Mutating a minibinder against a DUF1653 domain-containing protein

The target was a DUF1653 domain-containing protein from Megasphaera.

Target sequence: MSQVKLHQMEGRFAFLDFDGYYQPMKALIQQMSDEGFVDEDWADAVPFLPSFAALTAFVLGRDLPRPGETWRHFKNYMYRILDLADDAETGETYVVYKTLYGEYRDFIRPLDMFLSEVDHDKYPDVRQKWRFEKTAGLCSWNPAISSQYLKK

Starting binder: GEAREALRAFRRLFGPLAGNPRYSELYEAMRREALRSLEEGRIVPIRRPGEPPVFIPARSPELAERVRRRFVR

Predicted structure:
């Protein structure tokens, strides 16, 4: 299994599993890995995407922002991720974040825009590839306690 | 086209099951499900420049269409 390489690059599957429809398949893949029929790299290469937000991040090749993470805008402003929220009418996912400068205000931005690339035609001197990039956390953020930290 | 590409990706990913007697019937069941999914319009190809396509199976044609509206074209 793990030794077959040439055709592995032709295309891949990622299952859209919002409500557990594909969980039996995921469990089967795990069982085959546990039995040594396939290796863990093969099993881990078949993503099961639990939400539209996860799909958006996956399509863009990006990690999904998580509460408590610190992200840097390409103009060097820093932001704390508070949550992801869906627009109740359109279903569009937004990133809820707080500025770590000025008056520490809360903002929202569509997830796909938050995860998008810098327009280097407009900003040719910017070296950062993505409009927002996750920083190496300055502290151990724990989502269970982040609301107390971000009260102000 | 796209159906041929999706089936080729399926065989690449799951084809080793077909060669193992322990899993050959499972492989055929999964293959029939993949074909049914294609016939029902439930597999969405997403293409990014310079990368192989990613095929996104969804449980329903309606969900697949939401994915198409969002990420295709």
């Amino acid at each position: 299994m793990s030794q077959v390489k040439l055709h592995q690059m032709e295309g891949r599957f990622a299952f859209l599993d919002f409500d557990g429809y594909y969980q039996p398949m995921k469990a089967l893949i795990q069982q085959m890995s546990d039995e040594g029929f396939v290796d863990e790299d093969w099993a881990d290469a078949v993503p099961f995407l639990p939400s539209f937000a996860a799909l958006t991040a996956f399509v863009l090749g990006r990690d999904l922002p998580r509460p408590g993470e610190t992200w840097r805008h390409f103009k060097n402003y820093m932001y704390r991720i508070l949550d992801l929220a869906d627009d109740a009418e359109t279903g569009e996912t937004y990133v809820v974040y707080k500025t770590l400068y000025g008056e520490y205000r809360d903002f929202i931005r569509p997830l796909d825009m938050f995860l998008s690339e810098v327009d280097h035609d407009k900003y040719p001197d910017v070296r950062q590839k993505w409009r927002f990039e996750k920083t190496a956390g300055l502290c151990s953020w724990n989502p269970a306690i982040s609301s107390q930290y971000l009260k102000k | 086209g796209e159906a041929r590409e999706a089936l080729r990706a399926f065989r690449r990913l799951f084809g080793p099951l077909a060669g193992n007697p322990r899993y050959s019937e499972l492989y055929e069941a999964m293959r029939r499900e993949a074909l049914r999914s294609l016939e029902e319009g439930r597999i969405v190809p997403i293409r990014r420049p310079g990368e192989p396509p990613v095929f996104i199976p969804a449980r329903s044609p309606e969900l697949a269409e939401r994915v198409r509206r969002r990420f295709v074209r």

All structures and effects on binding described here came from computation, not experiment.

The first step was F14L+F55E+I56Q+R70Q. Binder F14 had touched target W42, and binder R70 target E92. In the binder's second strand, F55 had paired with the backbone of target R12 and A14, while I56 had contacted target A14, L16 and L55. With these mutations in place, predicted binding fell sharply. No reliable pose emerged. Making two adjacent hydrophobic strand residues polar may have been costly, but neither was tested in isolation here.

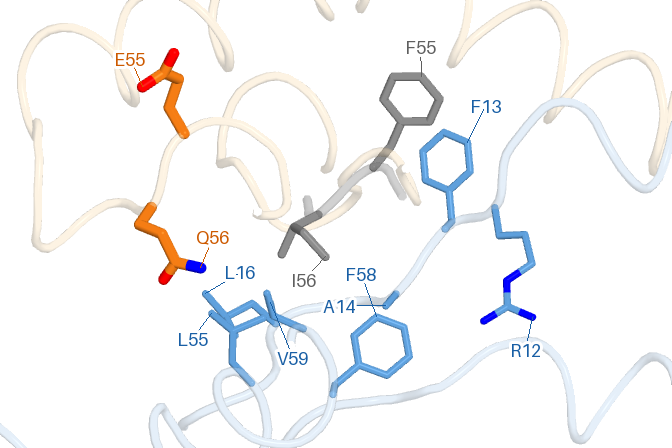
I56Q and F55E, overlaid on the parent's pose near target R12, F13, A14, L16 and L55, with old side chains gray, new ones orange and target residues blue. Dashes in these pictures mark polar contacts in a single prediction; the description keeps to bonds found in a majority of the models.

In A34I+P52R+R59P, helical A34 had lacked a steady contact. Loop residue P52 had touched target M9 and E10, and loop residue R59 target Y21 and, through a salt bridge, D19. Applied to the parent, the set was predicted to favor binding, and it was carried forward. I34 grazed target F13 and F15, R52 met target Q8 and E10, and P59 nestled against target L16, Y21 and Y22. Proline's compact ring plausibly suited that hydrophobic patch, although the credit could not be divided.

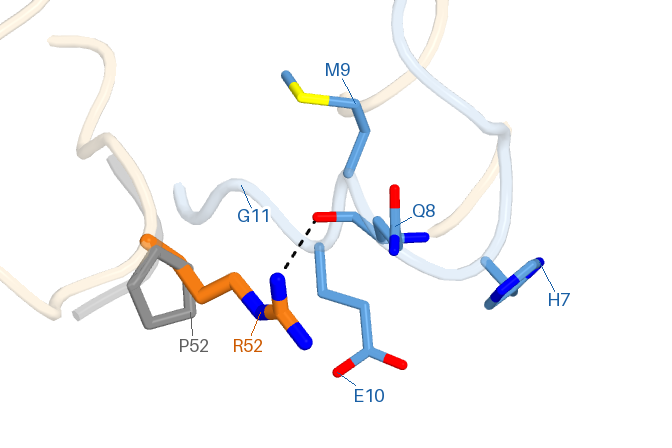
P52R beside target Q8, M9 and E10.

E5K+L13Q+L26V changed three helical residues. E5 had made no lasting contact, L13 had rested on target F13, W42 and V46, and L26 on target L28. The variant was predicted to bind about as strongly as the parent, which was kept. Q13 turned toward target M9 and R12 and hydrogen-bonded to the target F13 backbone, perhaps offsetting lost packing. V26 still reached target L28.

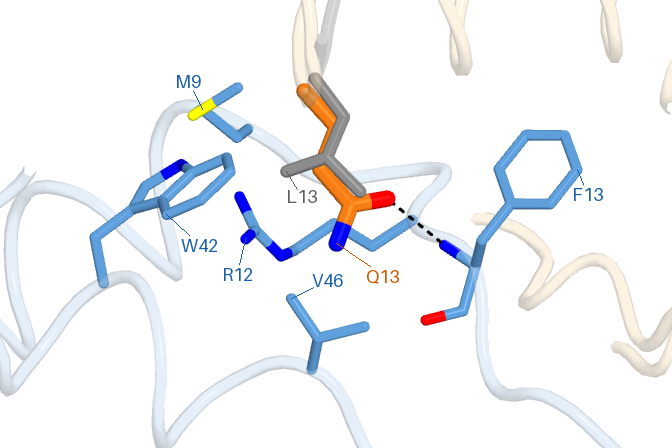
L13Q with target M9, R12, F13, W42 and V46.

Next came R12Q+R42D+F71E. Binder R12 had formed a salt bridge with target E10, loop residue R42 had brushed target Y21 and Y22, and F71, in the third helix, had lain against target L55, T56 and V59. The combination was a setback for predicted binding. Q12 hydrogen-bonded to the target E10 backbone and binder R8 took over the salt bridge, but D42 and E71 held no steady contacts. Replacing an aromatic ring with a charge on a largely hydrophobic surface was the likeliest cost.

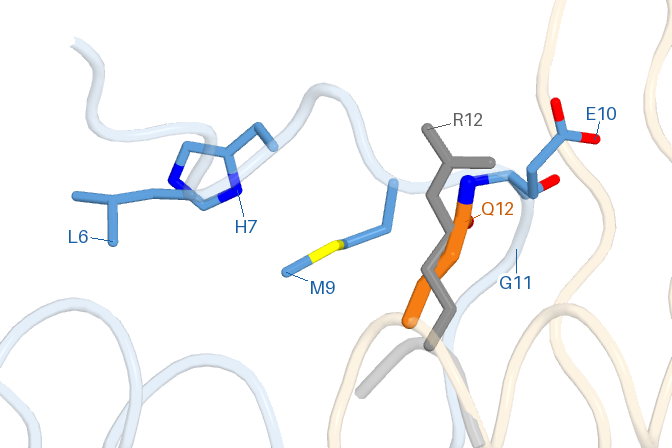
R12Q near target M9, E10 and G11.

In F10W+R52M+P59F+R66M, F10 had touched target F13, R52 target Q8 and E10, P59 target L16, Y21 and Y22, and R66 target F52. The modelled effect on binding was a probable impairment. W10 and M66 kept their partners, but M52 retained only target E10 and F59 only target Y21. Binder A58 also lost its backbone hydrogen bond to target Y22, suggesting that the bulkier neighbor unsettled this loop.

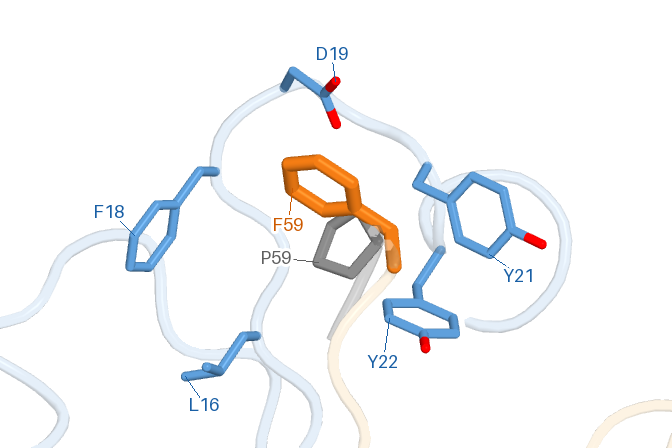
P59F with target L16, Y21 and Y22.

A9E+R12E+P53Q+P57A followed. A9 had touched target G11 and F13, and binder R12 had paired with target E10. P53 and P57 had made backbone hydrogen bonds to target R12 and L16 respectively, with P57 also contacting target F13 and F15. Predicted engagement of the target persisted essentially unchanged. E9 and E12 both formed salt bridges with target R12, while Q53 lost its backbone bond. A57 added one to target A14, as alanine has the amide hydrogen that proline lacks. Gains and losses may have cancelled.

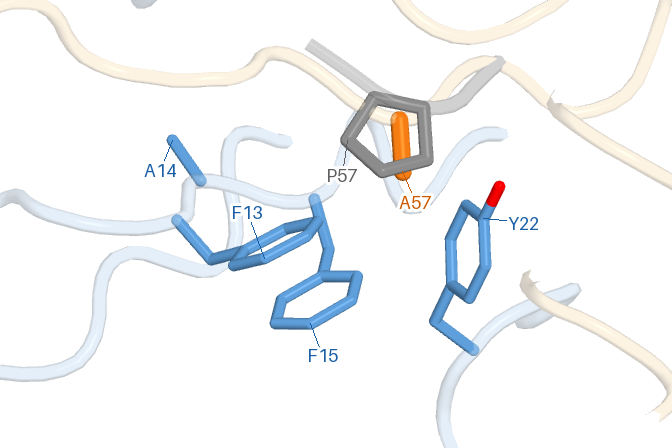
P57A beside target F13, A14, F15 and Y22.

In E5Q+R42L+F55V, E5 had been free of steady contacts, R42 had skimmed target Y21 and Y22, and F55 had leaned on target F13 while pairing with the target strand. With these mutations, predicted binding dropped steeply. V55 kept that pairing and contact, and Q5 and L42 found no partner. Binder L13 lost target F13 and V46, but the contacts did not explain so large a fall.

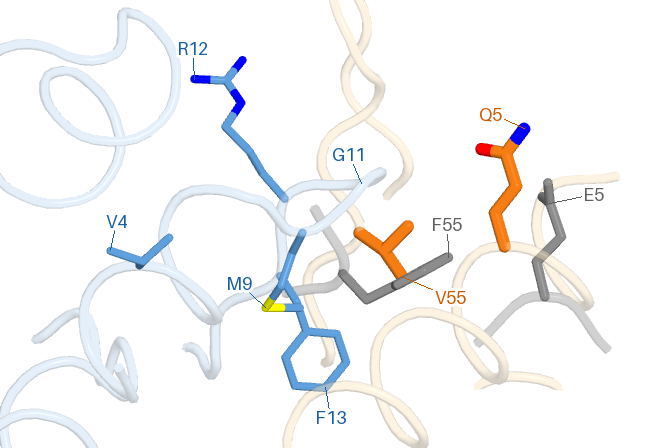
F55V and E5Q with target V4, M9, G11, R12 and F13.

L13A shortened the leucine that had rested on target F13, W42 and V46. Applied to the parent, it was roughly binding-neutral in the prediction. A13 only grazed target L6, M9 and W42, while binder V54 picked up target F13. Together with the glutamine variant, this suggested that the leucine was dispensable.

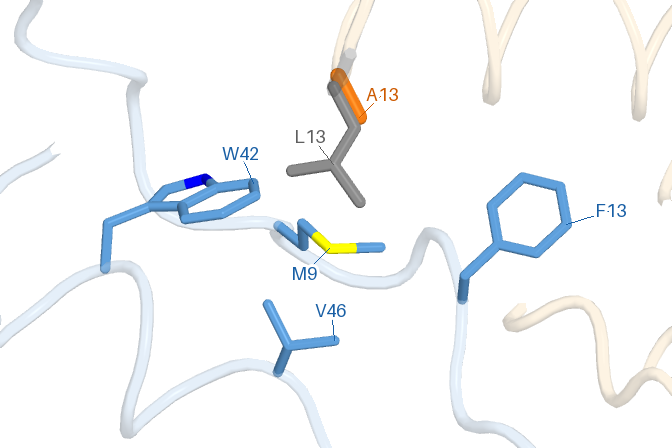
L13A with target M9, F13, W42 and V46.

F55S removed the ring that had leaned on target F13. The variant was expected to bind about as strongly as the parent. S55 preserved both backbone bonds, to target R12 and A14, and still touched target F13, while binder V54 gained contacts there. The ring therefore seemed inessential, and its loss alone could not account for the earlier steep falls.

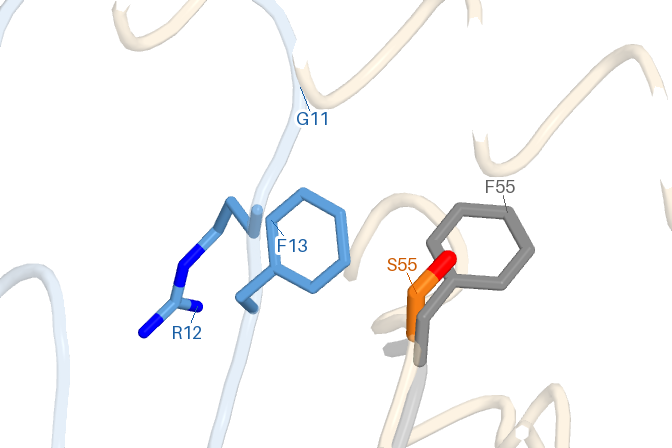
F55S beside target G11, R12 and F13.

L26F enlarged a second-helix residue that had touched target L28. Introduced into this binder, it was a neutral change for predicted binding. F26 reached only the same leucine, so the extra bulk apparently bought nothing.

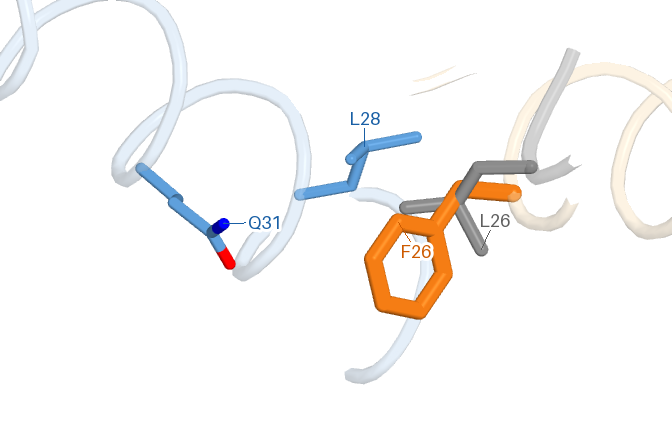
L26F near target L28 and Q31.

In F14L+P53H+F55Y, F14 had contacted target I29 and W42, while P53 and F55 had bonded to the target strand's backbone. The computed result was a probable wash. L14 kept only target W42 and H53 lost its backbone bond, but Y55 stayed paired and added target G11, and binder R52 gained a salt bridge with target E10. These small changes may have balanced.

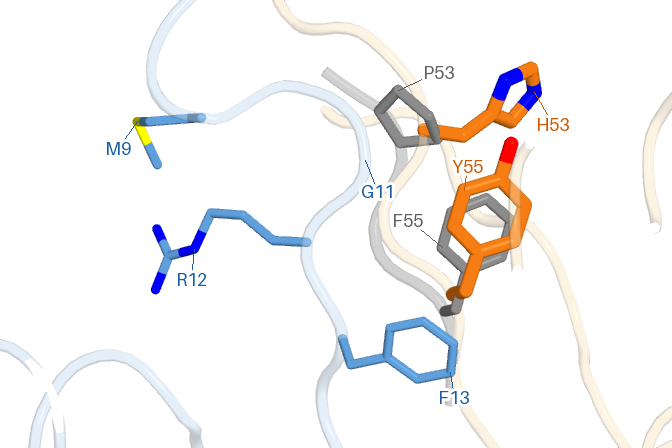
F55Y and P53H with target M9, G11, R12 and F13.

P57E replaced the strand proline that had touched target F13 and F15 and bonded to the target L16 backbone. Predicted engagement intensified, and this variant became the parent. E57 kept those contacts, added a backbone bond to target A14, and both contacted and hydrogen-bonded to target Y22. This lone mutation probably helped by extending the strand pairing and reaching the tyrosine. Alanine had supplied only the extra pairing, without net gain, though other mutations had accompanied it.

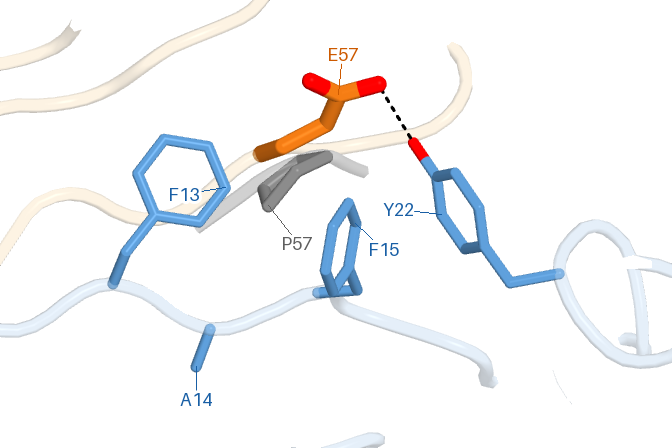
P57E beside target F13, A14, F15 and Y22.

In A9L+R22L+A58W+R66V, A9 had sat against target G11 and F13, R22 against target F37, and R66 against target F52, while the A58 backbone had bonded to target Y22. With the set in place, predicted binding fell heavily. L22 and V66 kept their partners and L9 added target R12. W58 met target L16 and L55 but lost the bond to Y22, and binder F10 and L13 both left target F13. Crowding at the two former alanines may have displaced the binder.

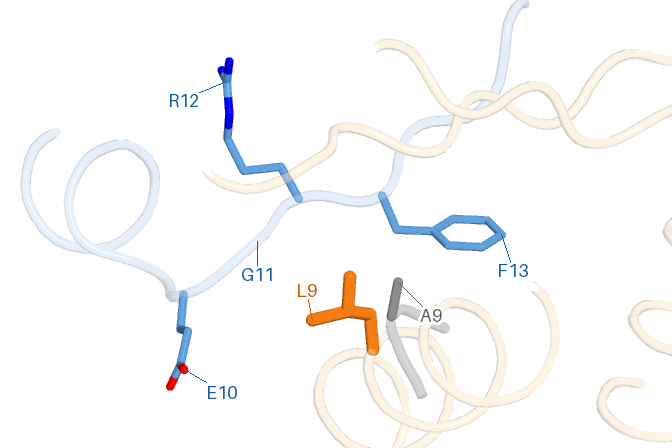
L9 replacing A9 (A9L) near target E10, G11, R12 and F13.

R12A+L26V+E33G+R66E changed four helical positions. Binder R12 had formed a salt bridge with target E10, L26 had touched target L28, R66 target F52, and E33 nothing consistently. Applied to the parent, the set favored predicted binding and was carried forward. A12 and E66 kept the same neighbors, V26 only brushed target L28, and G33 remained out of contact. Binder R8 assumed the salt bridge, and the E57 backbone gained a bond to target Y22. That bond may have helped, but no single mutation could be credited.

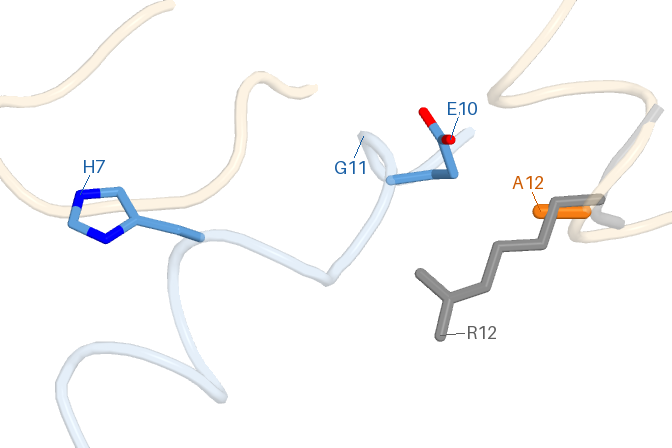
R12A near target H7, E10 and G11.

In F10L+R48E+R52E+E57D, F10 had touched target F13, and R48 had skimmed target V59 and L60. R52 had contacted target M9 and R12 and bonded to the target E10 backbone, while E57 had gripped the target strand and Y22. The variant was predicted to bind less strongly than the parent. L10 and D57 preserved their contacts, but E48 had none and E52 touched only target G11. Losing the arginine's hold may have mattered, even though it had sat near a like charge.

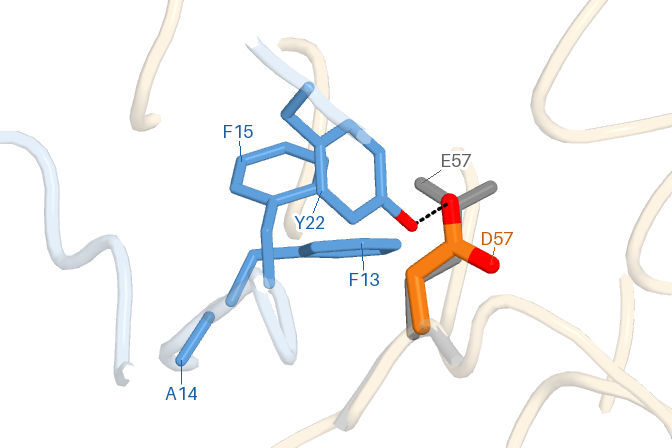
E57D beside target F13, A14, F15 and Y22.

In F10V+P16I+F55L, F10 and F55 had both touched target F13, and first-helix P16 had rested on target W42. The combination was a setback for predicted binding. V10 and L55 kept their contacts, I16 shifted to target V38, and binder R8 lost its salt bridge with target E10. Since serine had been tolerated at position 55, a shift of the first helix was a plausible, unproven cause.

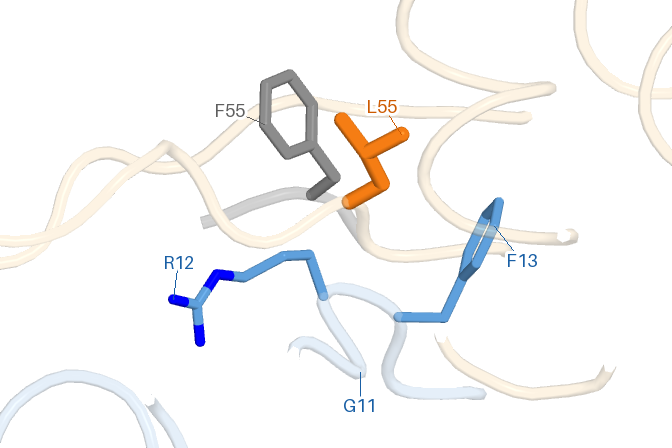
F55L with target G11, R12 and F13.

The best design combined A34I+P52R+R59P, P57E and R12A+L26V+E33G+R66E, and was predicted to bind far better than the starting binder.

Final binder: GEAREALRAFRALFGPLAGNPRYSEVYEAMRRGILRSLEEGRIVPIRRPGERPVFIEAPSPELAEEVRRRFVR

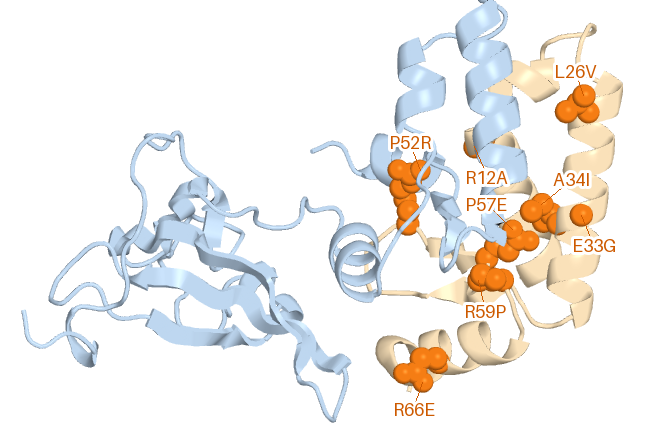
The final complex, with the target pale blue, the binder pale orange and side chains that differ from the start as orange spheres.

For this target, the predictions favored a binder strand, running through positions 53 to 57, that paired with the backbone of target R12, A14 and L16. The clearest preference was glutamate over proline at binder position 57, offering a backbone amide and a hydrogen bond to target Y22. Hydrophobic residues surrounded this pairing: binder F10 on target F13, binder F14 and P16 on target W42, binder P59 on target L16, Y21 and Y22, and binder I56 and F71 on the target helix bearing L55. Arginines at binder positions 8 and 52 engaged target E10.

Binder positions 13 and 26 tolerated varied side chains, and position 55 accepted serine or tyrosine, although variants with glutamate, valine or leucine there fared poorly. On the weaker evidence of combined mutations, the predictions disfavored polar replacements at 56 and 71, bulky residues at 9, 58 and 59, and giving up F10 or R52.